The surface this binder covers on YafO, an mRNA interferase from Gammaproteobacteria, is one face of a helix together with the loops beside it. The binder is a helical miniprotein of 64 residues. Every structure and change in binding described here comes from computation, and none has been confirmed by measurement.

Target sequence: MGVSVTVHKDVEFHEVAIVYAKLLEHWKRTALLPSVFGRDGQWEHNSRTLDSNIYKLHIRMPDEIPWEKYKPQIDRYSDNYLVYVQHWMDSKSFQVISIMSPKAHELAKTSFLTELERRAEEFHSI

Starting binder: DEEDEELEKIIDLIMEIVNKLPPSRRKFVAEILIKQLAFAINNGDLEKLFDFLESLLDEADKNQ

Each variant is made from the baseline, the best design so far, and compared with it.

## Variant 1

Problem. Ile11, on the binder's first helix, rests on the target's Val19 and Leu23. Is the Ile11Phe variant predicted to bind less well than the baseline?

Solution. No; better binding is predicted, and the swap is carried forward. Phe11 keeps both partners and adds the target's Tyr20 and Val36. The ring probably covers this hydrophobic patch more fully, outweighing losses nearby, including binder Asp4's hydrogen bond to target His26.

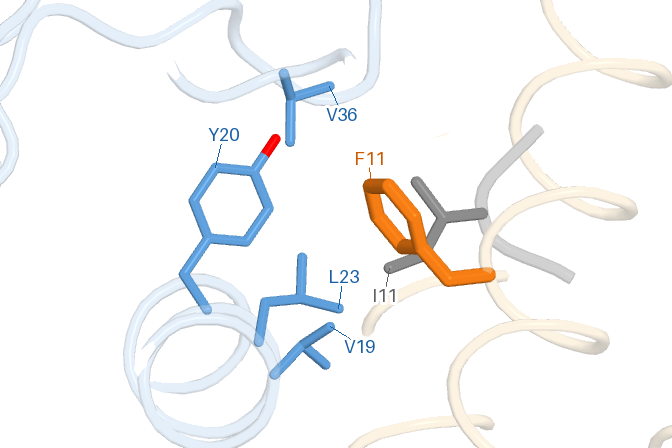
Ile11Phe, with the old side chain gray, the new one orange, and target Val19, Tyr20, Leu23 and Val36 blue. Here and below, any dashes link polar atoms that lie close in one sampled model; only those that persist from model to model count as bonds in the text.

## Variant 2

Problem. One turn earlier, binder Leu7 lies against target Lys22. Characterise the predicted binding outcome of Leu7Val.

Solution. Improved binding is predicted, so Val7 joins the baseline. It still touches Lys22, which now forms salt bridges with the binder's Glu3 and Asp4. The smaller side chain may give those charges room to meet.

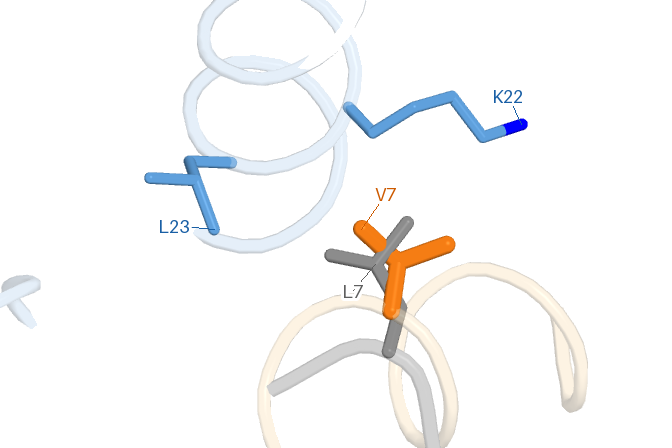
Leu7Val beside target Lys22 and Leu23.

## Variant 3

Problem. Binder Glu8 touches target Leu23 and hydrogen-bonds to target His26. Does Glu8Asp confer improved recognition in the model?

Solution. No, predicted recognition worsens sharply, and Glu8 stays. Asp8 holds on to His26 but leaves Leu23, and binder Asp4 loses its salt bridge to target Lys22. The shorter side chain may place its charge awkwardly, though the contacts hardly explain so large a drop.

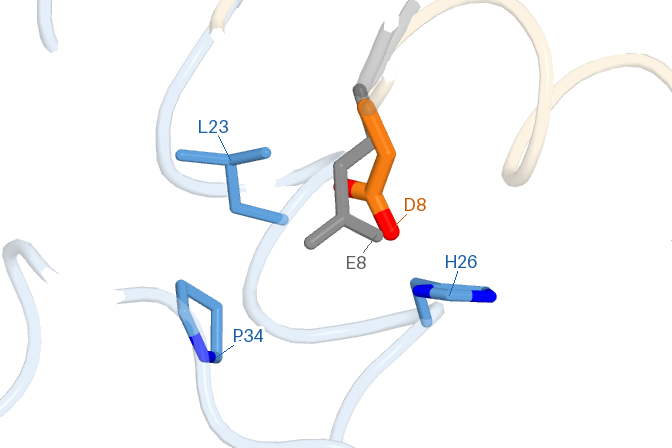
Glu8Asp near target Leu23, His26 and Pro34.

## Variant 4

Problem. Binder Asp4 forms salt bridges with target Lys22 and Arg29, and lies against His26 and the like-charged Glu25. Binder Glu8 contacts Leu23 and His26, while binder Asn19 grazes the target's loop at Glu64, Ile65 and Pro66. Is the target expected to be bound less tightly after Asp4Thr/Glu8Val/Asn19Met?

Solution. No, it is predicted to be bound more tightly, and all three swaps enter the baseline. Thr4 and Val8 sit against His26, and Met19 settles on Ile65 and Pro66. Less charge repulsion and more nonpolar contact may repay the lost salt bridges and hydrogen bond, but no single swap can take the credit. Val8 also lacks the Leu23 contact, so that loss alone is unlikely to explain Asp8.

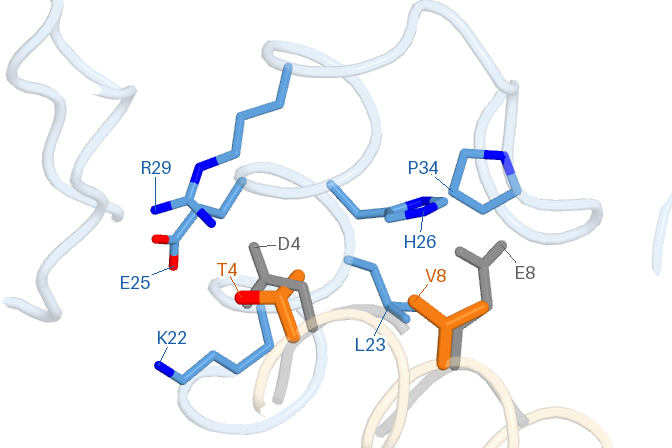
Asp4Thr and Glu8Val near target Lys22, Leu23, Glu25, His26 and Arg29.

## Variant 5

Problem. Binder Asp1 forms a salt bridge with target Arg29, close to the like-charged Glu25. Glu47 and Leu53, on the binder's third helix, have no lasting target contact. Would you keep Asp1Ser/Glu47Asp/Leu53Phe or drop it?

Solution. Either way; predicted binding hardly shifts, and the baseline stands. Ser1 only brushes Glu25 and Arg29, binder Thr4 gains a hydrogen bond to Glu25, and Asp47 and Phe53 stay clear. Losing an attraction and a repulsion together may balance out.

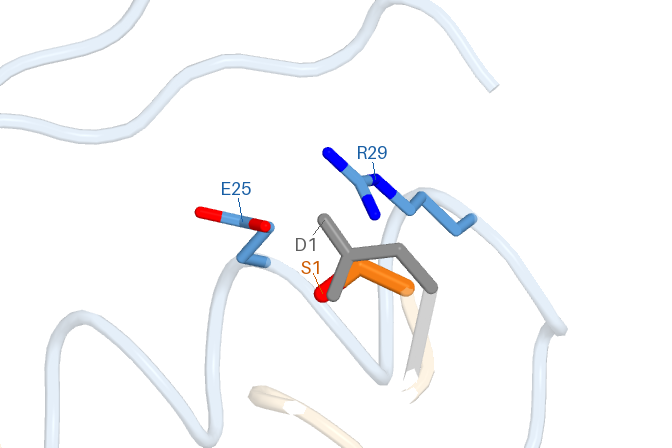
Asp1Ser beside target Glu25 and Arg29.

## Variant 6

Problem. Glu6, on the binder's first helix, has no steady partner on the target. Does Glu6Met render the binder less effective in the model?

Solution. No; it is predicted to be about equally effective, and is set aside. Met6 finds no partner either, so its nonpolar side chain presumably has nothing to cover.

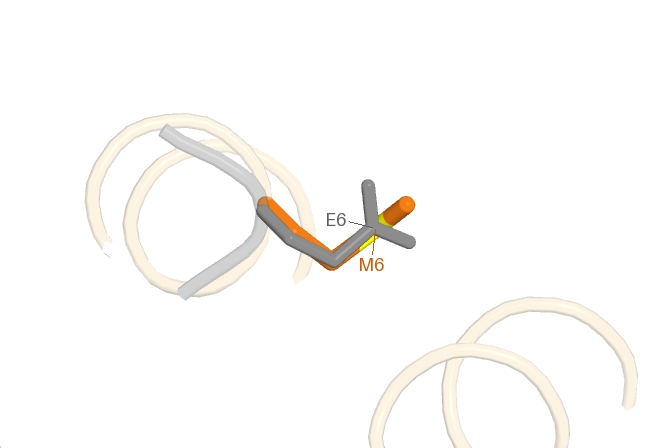
Glu6Met, with no target residue close enough to draw.

## Variant 7

Problem. Binder Glu6, Glu47 and Leu53 all lie off the interface. Is weaker binding predicted for Glu6Met/Glu47Asp/Leu53Phe?

Solution. No, comparable binding is predicted, and the baseline is retained. None of the replacements engages the target, which likely explains why combining them adds nothing.

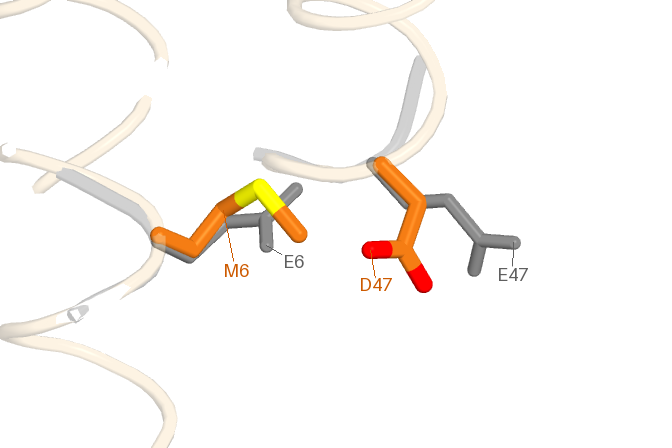
Glu6Met and Glu47Asp, with no target residue within drawing range.

## Variant 8

Problem. Asp45, in a binder loop, makes no lasting target contact. Characterise the computed outcome of Asp45Thr.

Solution. Computed binding is essentially unchanged, so Asp45 remains. Thr45 also stays clear, suggesting that the target barely senses this charge.

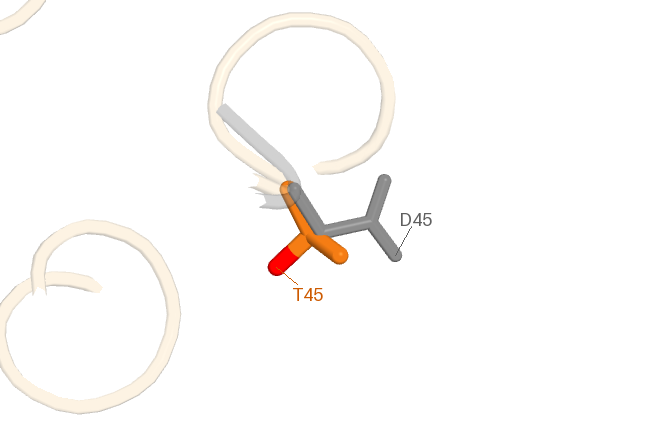
Asp45Thr, with no target residue near enough to show.

## Variant 9

Problem. Return to binder Asp1, attracted by target Arg29 and repelled by Glu25. Does Asp1Ser alone improve predicted recognition?

Solution. No; predicted recognition is about the same, and the swap is left out. Ser1 hydrogen-bonds to Arg29, and binder Thr4 to Glu25. These bonds and the relieved repulsion may compensate for the salt bridge.

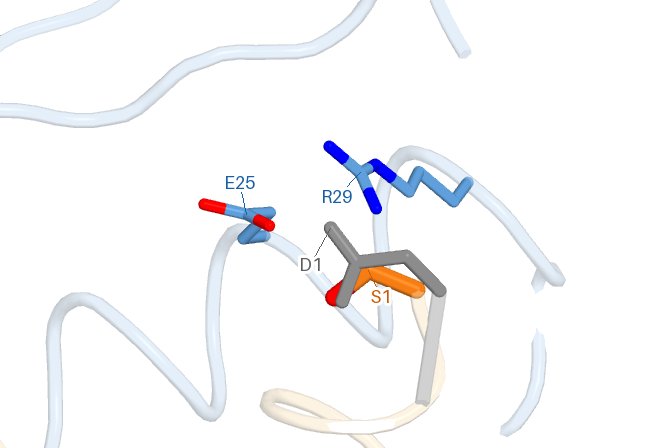
Asp1Ser with target Glu25 and Arg29.

## Variant 10

Problem. Binder Asp1 pairs with target Arg29, binder Ile14 has no steady target contact, and Asn42, on the binder's second helix, skims target Ile18. Is the target expected to be held less tightly after Asp1Ser/Ile14Val/Asn42His?

Solution. No, about as tightly in the prediction, so the baseline holds. Ser1 grazes Glu25 and Arg29, Val14 stays out of contact, and His42 leans on Ile18. That added contact at the rim seems to count for little in this combination.

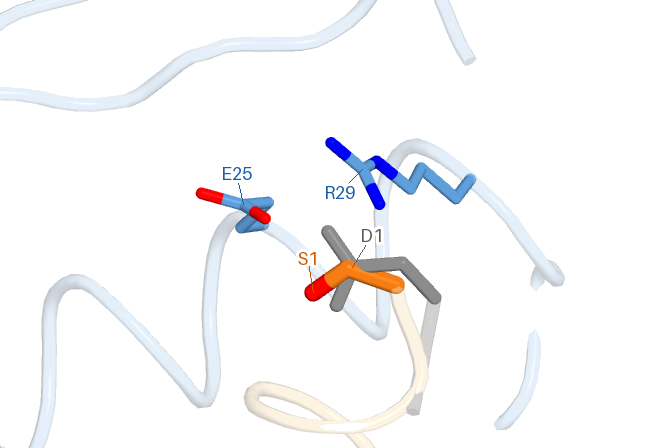
Asp1Ser close to target Glu25 and Arg29.

## Variant 11

Problem. Lys27, on the binder's second helix, lies against target Asp63. Would you keep Lys27Glu or drop it?

Solution. Either would do; predicted binding stays level, and Lys27 is retained. Glu27 still touches Asp63 despite their like charges. The starting design's salt bridge here is already absent from the baseline, and water may screen the new repulsion.

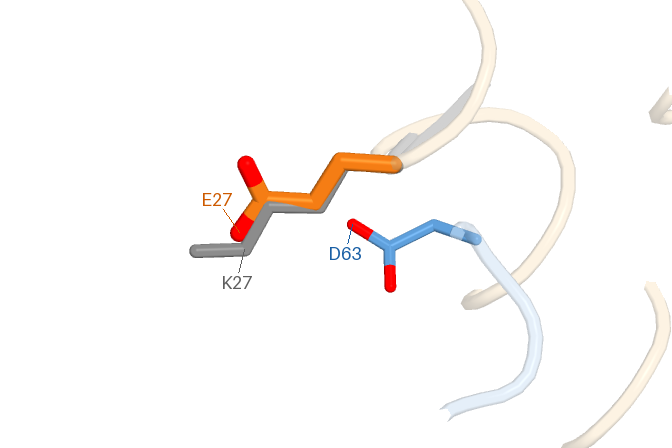
Lys27Glu beside target Asp63.

## Variant 12

Problem. Binder Glu47 has no regular contact with the target. Is Glu47Asp by itself predicted to make the binder less effective?

Solution. No; it is expected to be similarly effective, and is not adopted. Asp47 keeps the charge and stays off the target. Binder Thr4 again hydrogen-bonds to target Glu25, but a bond that accompanies such unrelated swaps probably reflects small variations in the model.

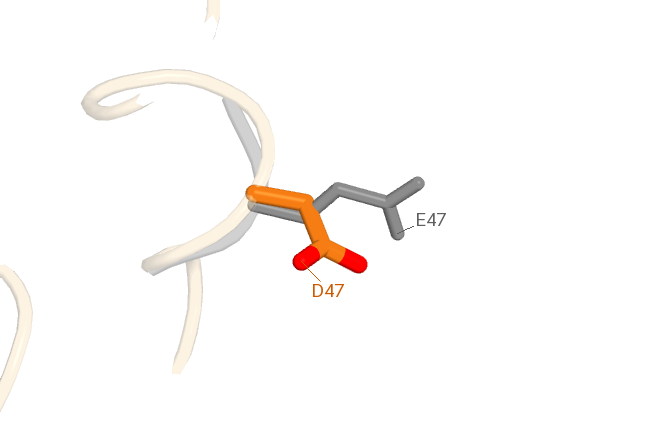
Glu47Asp, with no target residue close enough to appear.

## Variant 13

Problem. Ile34, on the binder's second helix, nestles among target Glu15, Val16, Val19 and Pro62. Is the Ile34Tyr variant expected to bind less well than the baseline?

Solution. Yes, much weaker binding is predicted, and Ile34 stays. Tyr34 keeps Val19 and Pro62 and reaches Tyr20, but gives up Glu15 and Val16. Binder Phe11 loses target Val19 and Tyr20, and binder Met15 loses Pro62. The bulky ring apparently crowds its neighbours off their sites.

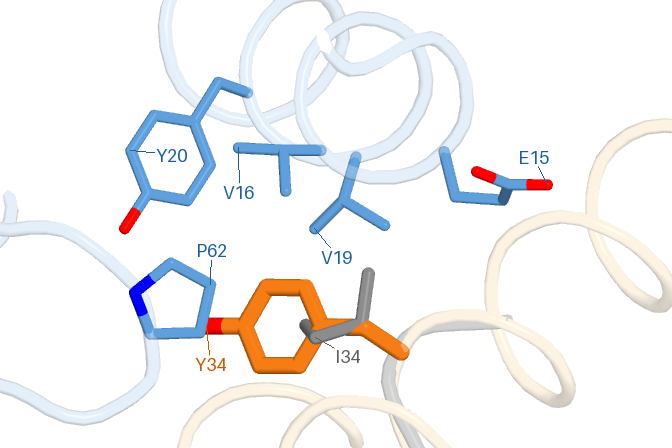
Ile34Tyr among target Glu15, Val16, Val19, Tyr20 and Pro62.

## Variant 14

Problem. Glu54, on the binder's third helix, lacks a steady target partner. Characterise the modelled outcome of Glu54Lys.

Solution. Modelled binding is much the same, and the baseline continues. Lys54 has no partner either, so the reversed charge is probably too remote to matter.

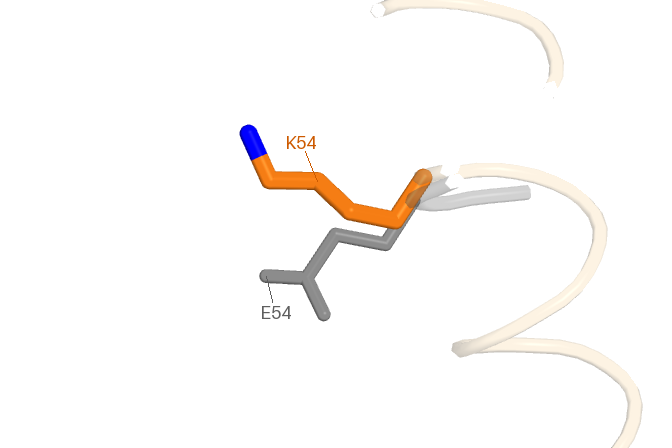
Glu54Lys, with no target residue in drawing range.

## Variant 15

Problem. Binder Phe11 covers target Val19, Tyr20, Leu23 and Val36, binder Met19 touches Ile65 and Pro66, and binder Asp45 is off the interface. Does Phe11His/Met19Gln/Asp45Thr improve computed recognition?

Solution. No; predicted recognition is largely unaffected, and the swaps are set aside. His11 keeps only Leu23 and Val36, Gln19 only Pro66, and Thr45 stays clear, while binder Thr4 gains contact with target Glu25. Similar side-chain shapes may preserve enough of the fit, though the contacts don't explain why the losses cost so little.

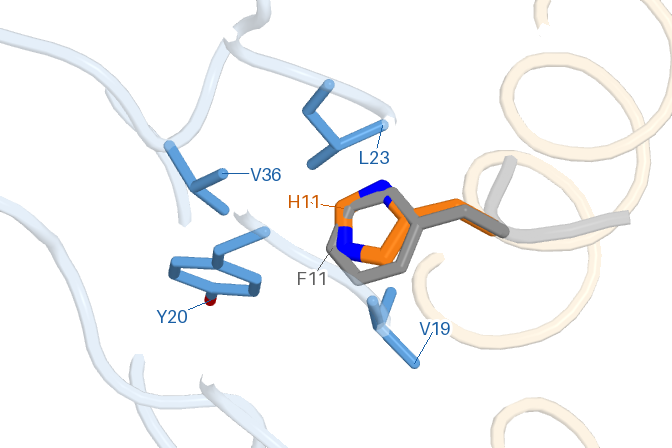
Phe11His against target Val19, Tyr20, Leu23 and Val36.

## Variant 16

Problem. Arg26, on the binder's second helix, rests against target Asp63. Is the target predicted to be bound less tightly after Arg26Lys?

Solution. No, about equally tightly by prediction, so Arg26 stays. Lys26 keeps the charge but only skims Asp63, which suggests that close contact here contributes little.

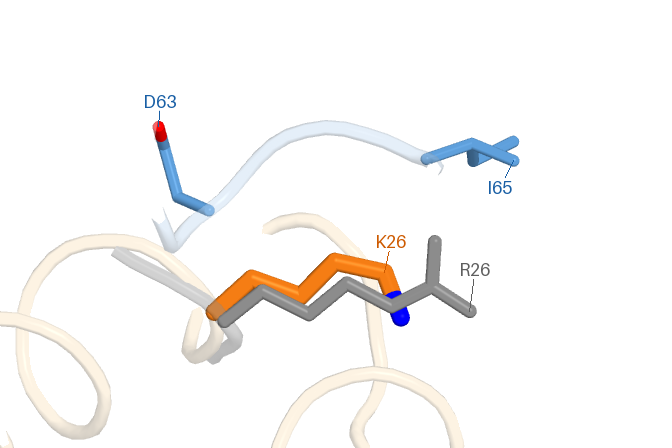
Arg26Lys near target Asp63 and Ile65.

## Variant 17

Problem. Binder Met15 lies on target Pro62 and Pro66, while binder Glu2 and Phe50 have no lasting target contact. Would you keep Glu2Tyr/Met15Leu/Phe50Glu or drop it?

Solution. Either way; predicted binding barely moves, and the baseline stands. Leu15 keeps both prolines and adds target Val36, while Tyr2 and Glu50 stay clear. Leucine seems to fill much the same nonpolar role as methionine.

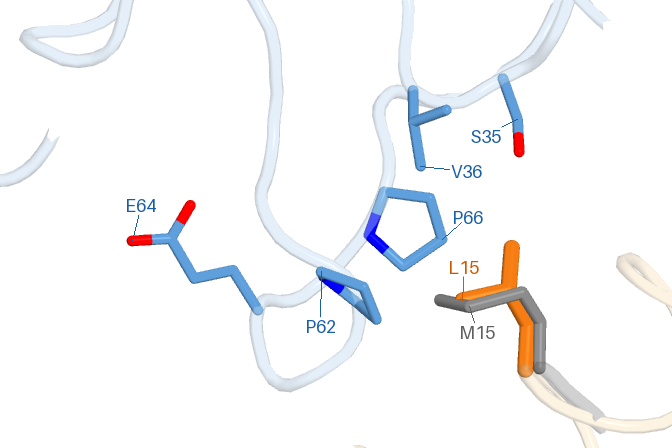
Met15Leu near target Val36, Pro62 and Pro66.

## The resulting design

The best design is variant 4, carrying Asp4Thr/Leu7Val/Glu8Val/Ile11Phe/Asn19Met. It is predicted to bind far better than the start, with a confidently modelled interface.

Final binder: DEETEEVVKIFDLIMEIVMKLPPSRRKFVAEILIKQLAFAINNGDLEKLFDFLESLLDEADKNQ

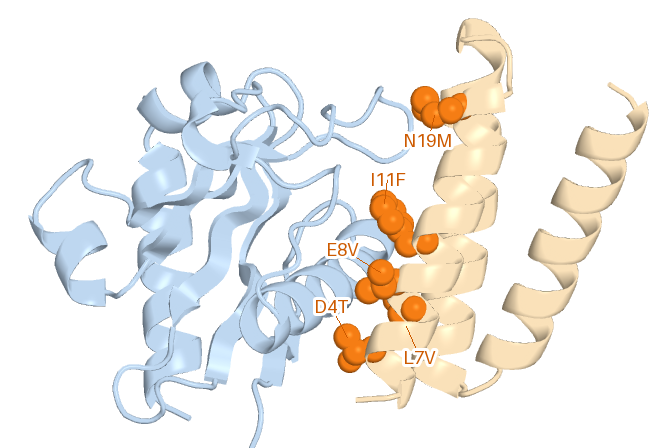
The final complex, with the target pale blue, the binder pale orange and the changed side chains as orange spheres.

## What the target wants

The predictions favor a snug nonpolar centre. A ring at binder position 11 suits the target's Val19, Tyr20, Leu23 and Val36 patch, with phenylalanine covering most. Beside it they favor compact Ile34 against target Val16, Val19 and Pro62. Binder Ala30, Leu37, Ala38 and Ile41 complete this face, though none was varied. Methionine or leucine at binder position 15 suits the target's loop prolines.

Along the first helix, they favor small Val7 beside target Lys22, which pairs with binder Glu3. They also favor, as a group, uncharged Thr4 and Val8 against target His26 with Met19 on Ile65 and Pro66.

The swaps to avoid, by these predictions, are bulky tyrosine at binder position 34 and aspartate at position 8. Those tried at the binder's tip, opposite target Asp63 or away from the interface make little predicted difference.